Researcher: The target is the transcriptional regulatory protein CitT from Halalkalibacterium halodurans: MTKLYKVLIIEDDFRVAQIQEQMVNDHPYFHVISTCRTGGEALDYLSEKAAALDLILLDVYIPDVKGLELLWAIREKFRDVDIMMVTAAKEVDTVQEALRGGIIDYLLKPVQKEVLHQRLDAYVQKRELFGERRQVSQEELDQLRQVQVRVQVGETPLPKGIDRLTLEKVVNALEEAETQGLTAMEGARLIGASRSTVRRYFEYLIHTKKAKAEVNYGDVGRPERRYFLC

The starting nanobody, numbered sequentially, is: EVQLVESGGGLVQPGGSLTLSCAASGFTFSRYALAWYRQAPGKKRELVAGITSGGTTFYMDSVKGRFTISRDNAKNSVYLQMNSLRAEDTAVYYCARFGPYGYRLDFDYWGQGTLVTVSS

Computed backbone of the complex, before any changes:
Amino acid sequence: MTKLYKVLIIEDDFRVAQIQEQMVNDHPYFHVISTCRTGGEALDYLSEKAAALDLILLDVYIPDVKGLELLWAIREKFRDVDIMMVTAAKEVDTVQEALRGGIIDYLLKPVQKEVLHQRLDAYVQKRELFGERRQVSQEELDQLRQVQVRVQVGETPLPKGIDRLTLEKVVNALEEAETQGLTAMEGARLIGASRSTVRRYFEYLIHTKKAKAEVNYGDVGRPERRYFLC
Amino acid sequence: EVQLVESGGGLVQPGGSLTLSCAASGFTFSRYALAWYRQAPGKKRELVAGITSGGTTFYMDSVKGRFTISRDNAKNSVYLQMNSLRAEDTAVYYCARFGPYGYRLDFDYWGQGTLVTVSS
């Protein structure tokens, strides 16, 4: 039985926080329970609520924090909460220092929803491997490493002709169209791809039950097919 | 058609209170963040308060503790409760929508604004 994992986001930018909250909350097994804007807010929240948390999404660039000082403060006081870095900080020294701090993952902004979800899936698999066990074998420890490798090489396959980056653009365009939907021509204009390319992606989304199509009778000429997210 | 309609502005004494409302239509309200911005004469528009689709609230420092943002997903509405109003809070207040993650997430829709005047 898969539990609902509780997430704290530490992010000072309102718009980035919205993006991360939605990406996490779109995952069936994760839920954001709070978002903090500063290191001080985060430490105050953790002092009262750390036992209710499973995972922290942490940015390096937080207004009242120098470097990785917040990571170290959390590690000193709240050792049972897992930390995933989600940040624009990409300097090798910073990445190496964070990795030595026992973080479970390091994601560079901008983070795509599918990448985050793959890493959250790996987190669930890791937690389930340990959750009912008192001891582990060497093979099980090696299995944890193989989960990370599989996620990093993109083991969620897409069919031929469907590129993950283009698929994300198509989904985003449909989200922005809301109740109006899009034709293949309108999608092609928005995404900068051919009409046939966009239609291929729309039909893939219909096949996987993430979109639907309706035929609208226009003023003159042939009916047009419009696409909507489910 | 996406619409955001603000109301509740007016003239109020220093120390007084107002509640601003923003009625939204034409989109799946529960999936979007909503925010209140304000623009005083001769100044740039600034973020006053925001509330994410998940209900997390953000405030500019000068209004923290005095203003409260809230949302009612059943009524497709977002509110700004403004207490202990000061002269520097005088501005046109705008309701704004920020889309879900994706292709274009900067300030994609705005209301027409409602004027708040705080003066003796």

Modeller: All structures and binding outcomes here are computed rather than measured.

Researcher: Binder Ala33 in CDR1 rests against target Phe14 and Gln18, Thr56 in CDR2 hydrogen-bonds to target Glu21, and Asp106 in CDR3 grazes target Arg15. How would you characterise the impact of A33N, T56Q and D106E on the bound state?

Modeller: It is predicted to be greatly destabilised, with no reliable pose. Larger side chains may crowd positions 33 and 56, but the substitutions cannot be judged separately.

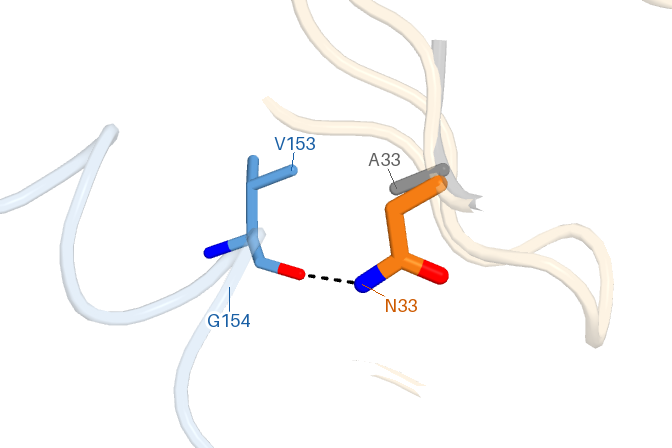
A33N is shown near target Val153 and Gly154, with the old side chain gray, the new one orange and target residues blue. In every panel, a dashed line is a polar contact in that particular model; only those that persist from model to model count as bonds in the text.

Researcher: Binder Tyr32 hydrogen-bonds to target Glu178, while CDR3's Pro100 and Phe107 touch target Glu175 and Arg15 respectively. Would binding be better or worse after Y32N, P100Q and F107E?

Modeller: Far worse, by prediction. No dependable pose emerges. Replacing three rings with polar side chains may sacrifice both packing and loop shape.

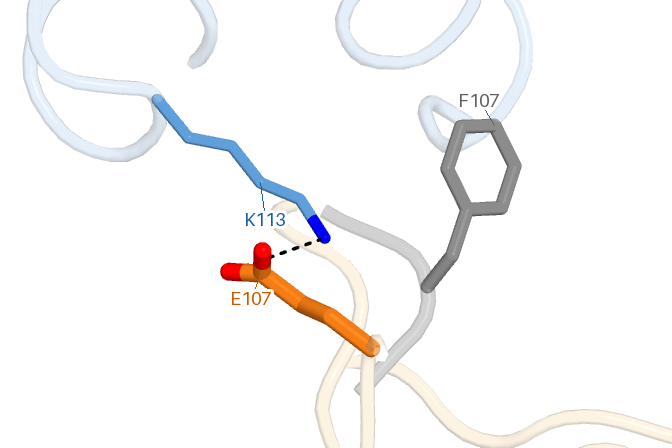
F107E is shown near target Lys113.

Researcher: In CDR3, Pro100 touches target Glu175, Gly102 has no lasting contact, and Arg104 grazes target Glu176. Does binding rise after P100K, G102S and R104S?

Modeller: Yes, predicted binding rises, and this variant becomes the baseline. Lys100 still touches target Glu175, Ser102 brushes target Ile19, and Ser104 has no steady partner. Binder Leu105 loses its packing against Ile19. These contacts don't explain the gain.

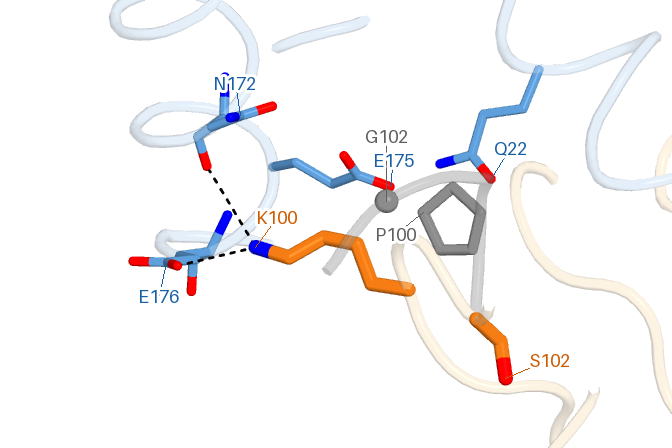
P100K and G102S are shown with target Gln22, Asn172, Glu175 and Glu176.

Researcher: Binder Lys100 lies against target Glu175, and binder Tyr103 against target Met23. Assume K100P and Y103W are introduced. Is binding predicted to drop?

Modeller: No, it's predicted to rise, and both join the baseline. Pro100 meets target Gln22. Trp103 packs against target Val16, Ile19, Lys109, Pro110 and Val111, and hydrogen-bonds to Val111's backbone. The broad indole probably suits this largely nonpolar patch, though the restored proline may also contribute.

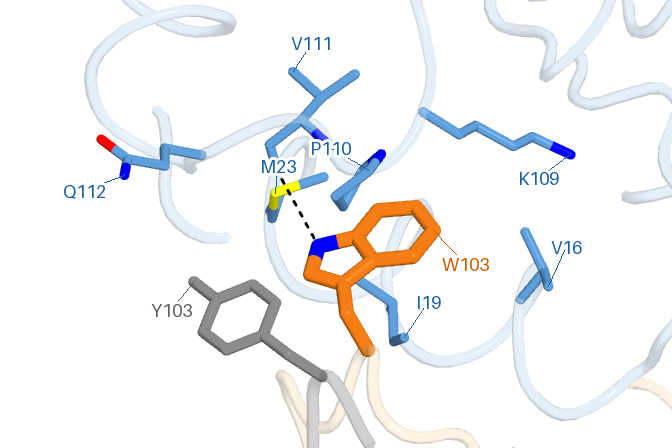
Y103W is shown with target Val16, Ile19, Met23, Lys109, Pro110 and Val111.

Researcher: Met60, in the binder's framework, has no steady target contact. How does M60A affect the bound state?

Modeller: Its predicted stability is essentially unaltered, so the baseline stays. Ala60 also lacks a partner, which probably explains the tolerance.

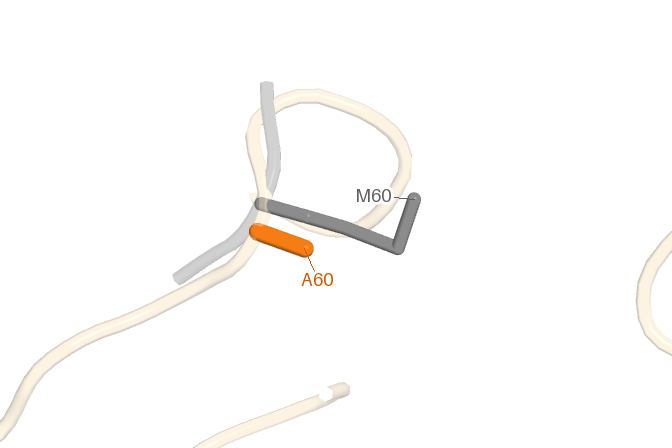
M60A is shown with no target residue close enough to draw.

Researcher: Phe58 in CDR2 rests on target Phe14, and binder Trp103 covers the patch around target Val111. Would binding be better or worse after F58R and W103Y?

Modeller: Much worse, the prediction says, with no trustworthy pose. Earlier designs dock with Tyr103, so placing a positive charge near target Phe14 and Arg37 may compound the loss of the indole.

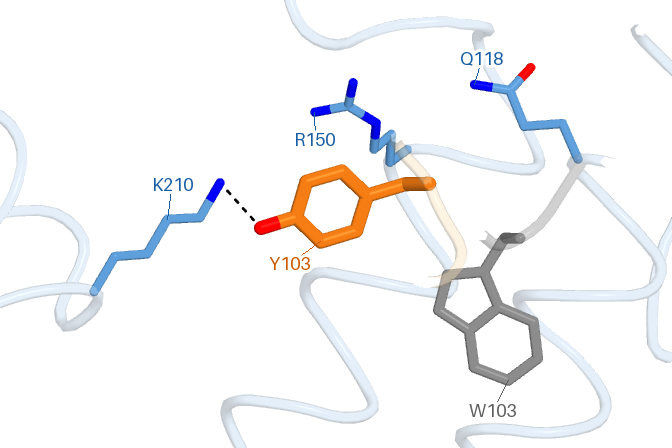
W103Y is shown with target Gln118, Arg150 and Lys210.

Researcher: Binder Arg31 forms a salt bridge with target Asp26. The backbones of binder Arg31, Thr57 and Leu105 hydrogen-bond to target Gln18, Arg37 and Arg15 respectively, and Leu105 lies against target Arg15 and Val16. Determine whether binding rises after R31N, T57Q and L105W.

Modeller: No, predicted binding falls sharply. Those backbone bonds survive, but the salt bridge goes. Trp105 reaches target Ile19, while binder Trp103 loses target Val16 and Ile19. The missing charge pair or competition between the tryptophans could be responsible.

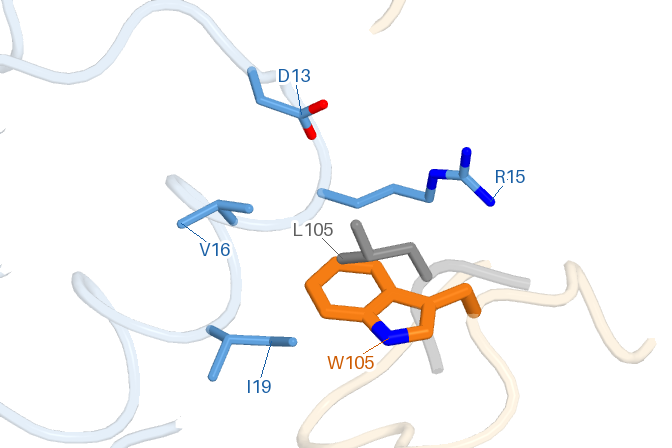
L105W is shown with target Asp13, Arg15, Val16 and Ile19.

Researcher: In CDR3, Ser102 brushes target Ile19, Trp103 covers its patch, and Ser104 has no steady partner. With S102K, W103Y and S104K, is binding predicted to drop?

Modeller: Yes, it's predicted to drop steeply. The pose shifts, and Tyr103 only grazes target Val111 and Gln112. Neither lysine gains a contact. Lost indole packing is a plausible cause, as is added positive charge near the target's Lys109 and Lys113.

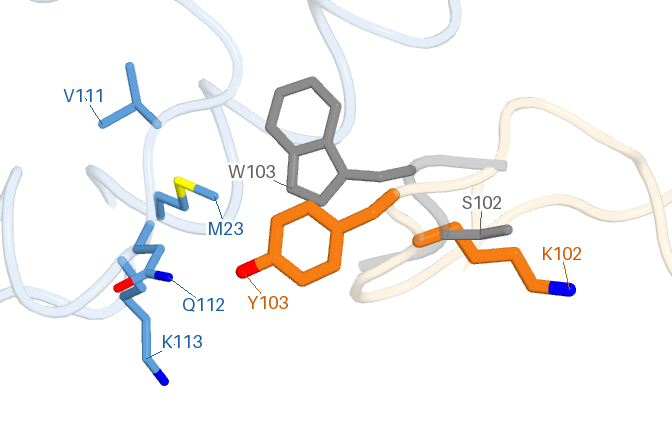
W103Y and S102K are shown with target Met23, Val111, Gln112 and Lys113.

Researcher: Neither Met60 nor Ser104 of the binder consistently touches the target. What is the impact of M60A and S104T on the bound state?

Modeller: It is modelled as about equally stable, so neither is kept. Thr104 reaches target Leu165, Glu168 and Lys169, and salt bridges appear elsewhere, while binder Leu47 loses target Phe14. Contacts with this other region apparently bring no net benefit.

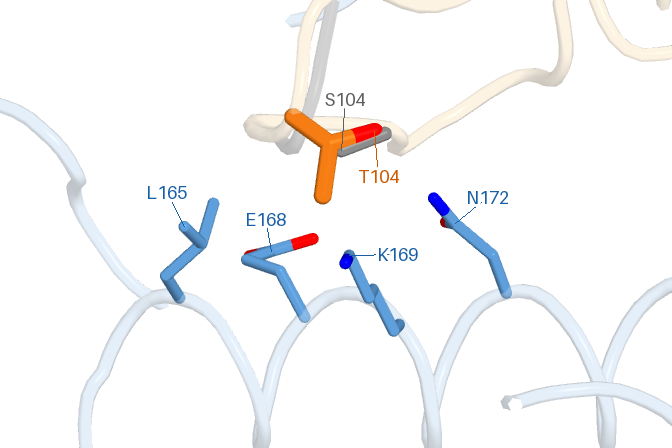
S104T is shown with target Leu165, Glu168, Lys169 and Asn172.

Researcher: On the binder, Phe58 touches target Phe14, Ser102 grazes target Ile19, and Met60 and Ser104 lack partners. Would it bind better or worse after F58Y, M60A, S102T and S104Q?

Modeller: Slightly better, as computed, and all four enter the baseline. Tyr58 keeps target Phe14, adds Asp12, Asp13 and Arg37, and hydrogen-bonds to Glu11's backbone. The other three gain no contacts, though binder Gly54's backbone now bonds to target Glu21. Adding a hydroxyl while keeping the ring may suit this polar rim, but F58Y is not isolated here.

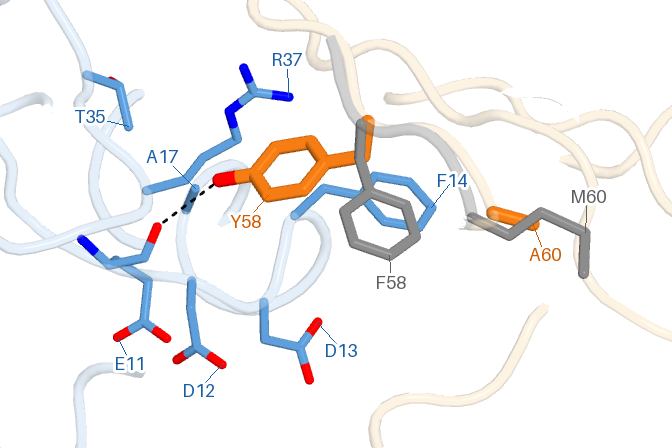
F58Y and M60A are shown with target Glu11, Asp12, Asp13, Phe14 and Arg37.

Researcher: Ser30 in CDR1 has no lasting contact, and binder Thr102 skims target Ile19. Does binding rise after S30N and T102S?

Modeller: No, it is expected to fall slightly. Asn30 grazes target Gln22, and Ser102 still skims Ile19. Binder Ala35 and Leu47 lose target Phe14, and binder Gly54 loses its bond, which may outweigh new contacts from CDR1.

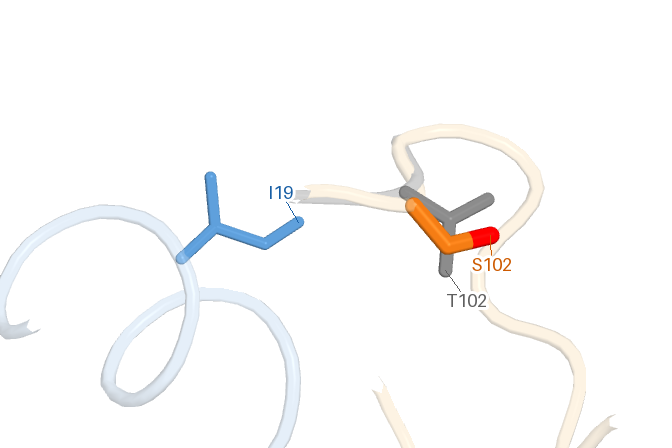
T102S is shown beside target Ile19.

Researcher: Binder Arg31 pairs with target Asp26, and binder Tyr58 spans target Glu11 to Phe14 and Arg37. Assume R31N and Y58K are introduced. Is binding predicted to drop?

Modeller: Yes, a large drop is predicted, with no credible pose. Losing the salt bridge, the aromatic packing or both could explain it, and target Arg37 may repel the lysine.

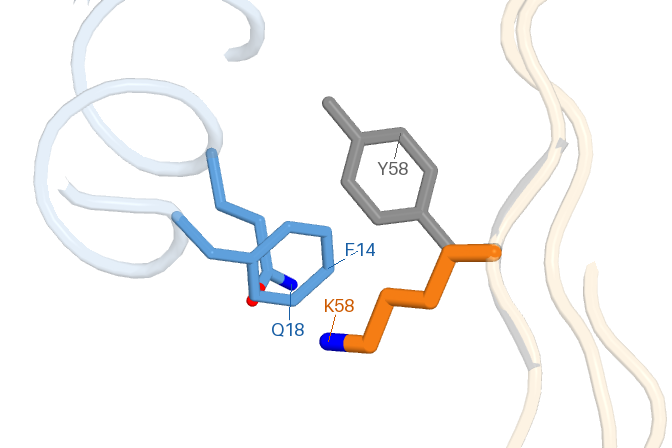
Y58K is shown with target Phe14 and Gln18.

Researcher: Binder Thr56 hydrogen-bonds to target Glu21 and leans on target Thr35. How would you characterise the bound state after T56K?

Modeller: It is predicted to be destabilised. Lys56 bonds to target Thr35's backbone and pairs with target Glu41, but abandons Glu21 and approaches the target's positive Arg37. Binder Tyr58 also loses its hydrogen bond. The short threonine probably fits this polar network better.

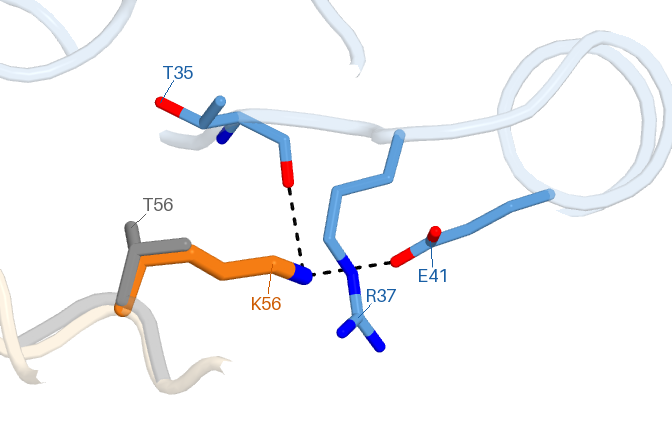
T56K is shown with target Thr35, Arg37 and Glu41.

Researcher: Binder Thr102 lightly touches target Ile19. Would binding be better or worse after T102E?

Modeller: Far worse, by prediction. Glu102 still only brushes Ile19, so its own contacts don't explain this. Binder Tyr101 loses target Met23, and binder Thr52 and Thr56 lose contacts with target Glu21, suggesting that the longer, charged side chain disturbs how the binder sits.

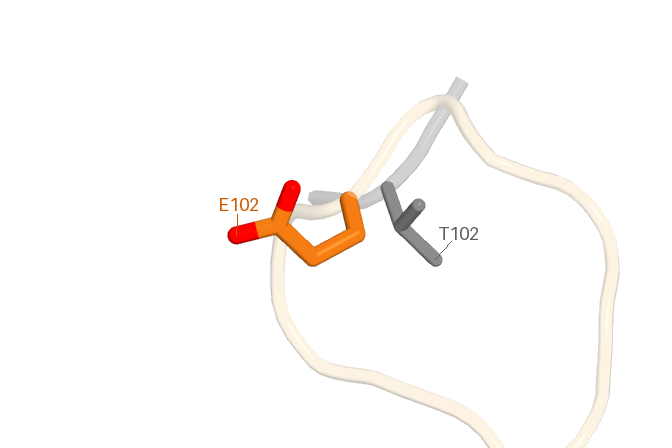
T102E is shown with no target residue close enough to draw.

Researcher: Which design is best overall?

Modeller: The one carrying F58Y, M60A, G102T, Y103W and R104Q. It is predicted to bind far better than the start, with moderate confidence in its interface. Its sequence is: EVQLVESGGGLVQPGGSLTLSCAASGFTFSRYALAWYRQAPGKKRELVAGITSGGTTYYADSVKGRFTISRDNAKNSVYLQMNSLRAEDTAVYYCARFGPYTWQLDFDYWGQGTLVTVSS

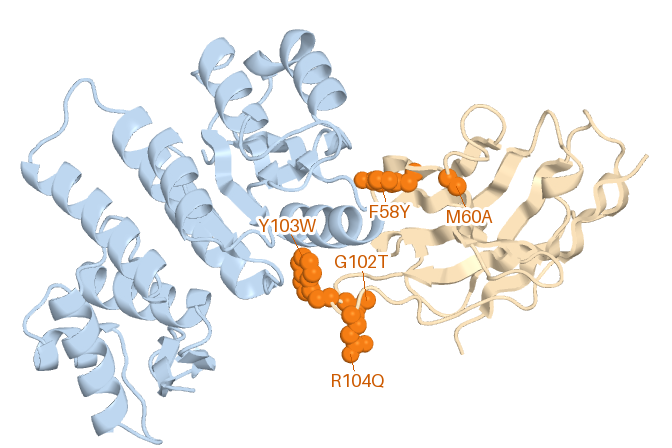
The final complex is shown with the target pale blue, the binder pale orange and side chains that differ from the start as orange spheres.

Researcher: What does this target want from a binder?

Modeller: The predictions favor covering the target helix from Phe14 to Asp26. On the binder, they favor tryptophan at 103 for the patch around target Ile19 and Val111, an aromatic ring at 58, perhaps best tyrosine, against target Phe14, threonine at 56 for target Glu21, and probably arginine at 31 for target Asp26. Small neutral side chains suit position 102, while 60 tolerates alanine and 104 accepts several neutral polar residues.

They disfavor lysine at 56 and glutamate at 102, each seen alone. Positive charge at 58, extra bulk at 33 or 105, and losing the rings at 32 and 107 also look unfavorable, though that evidence comes only from combined substitutions.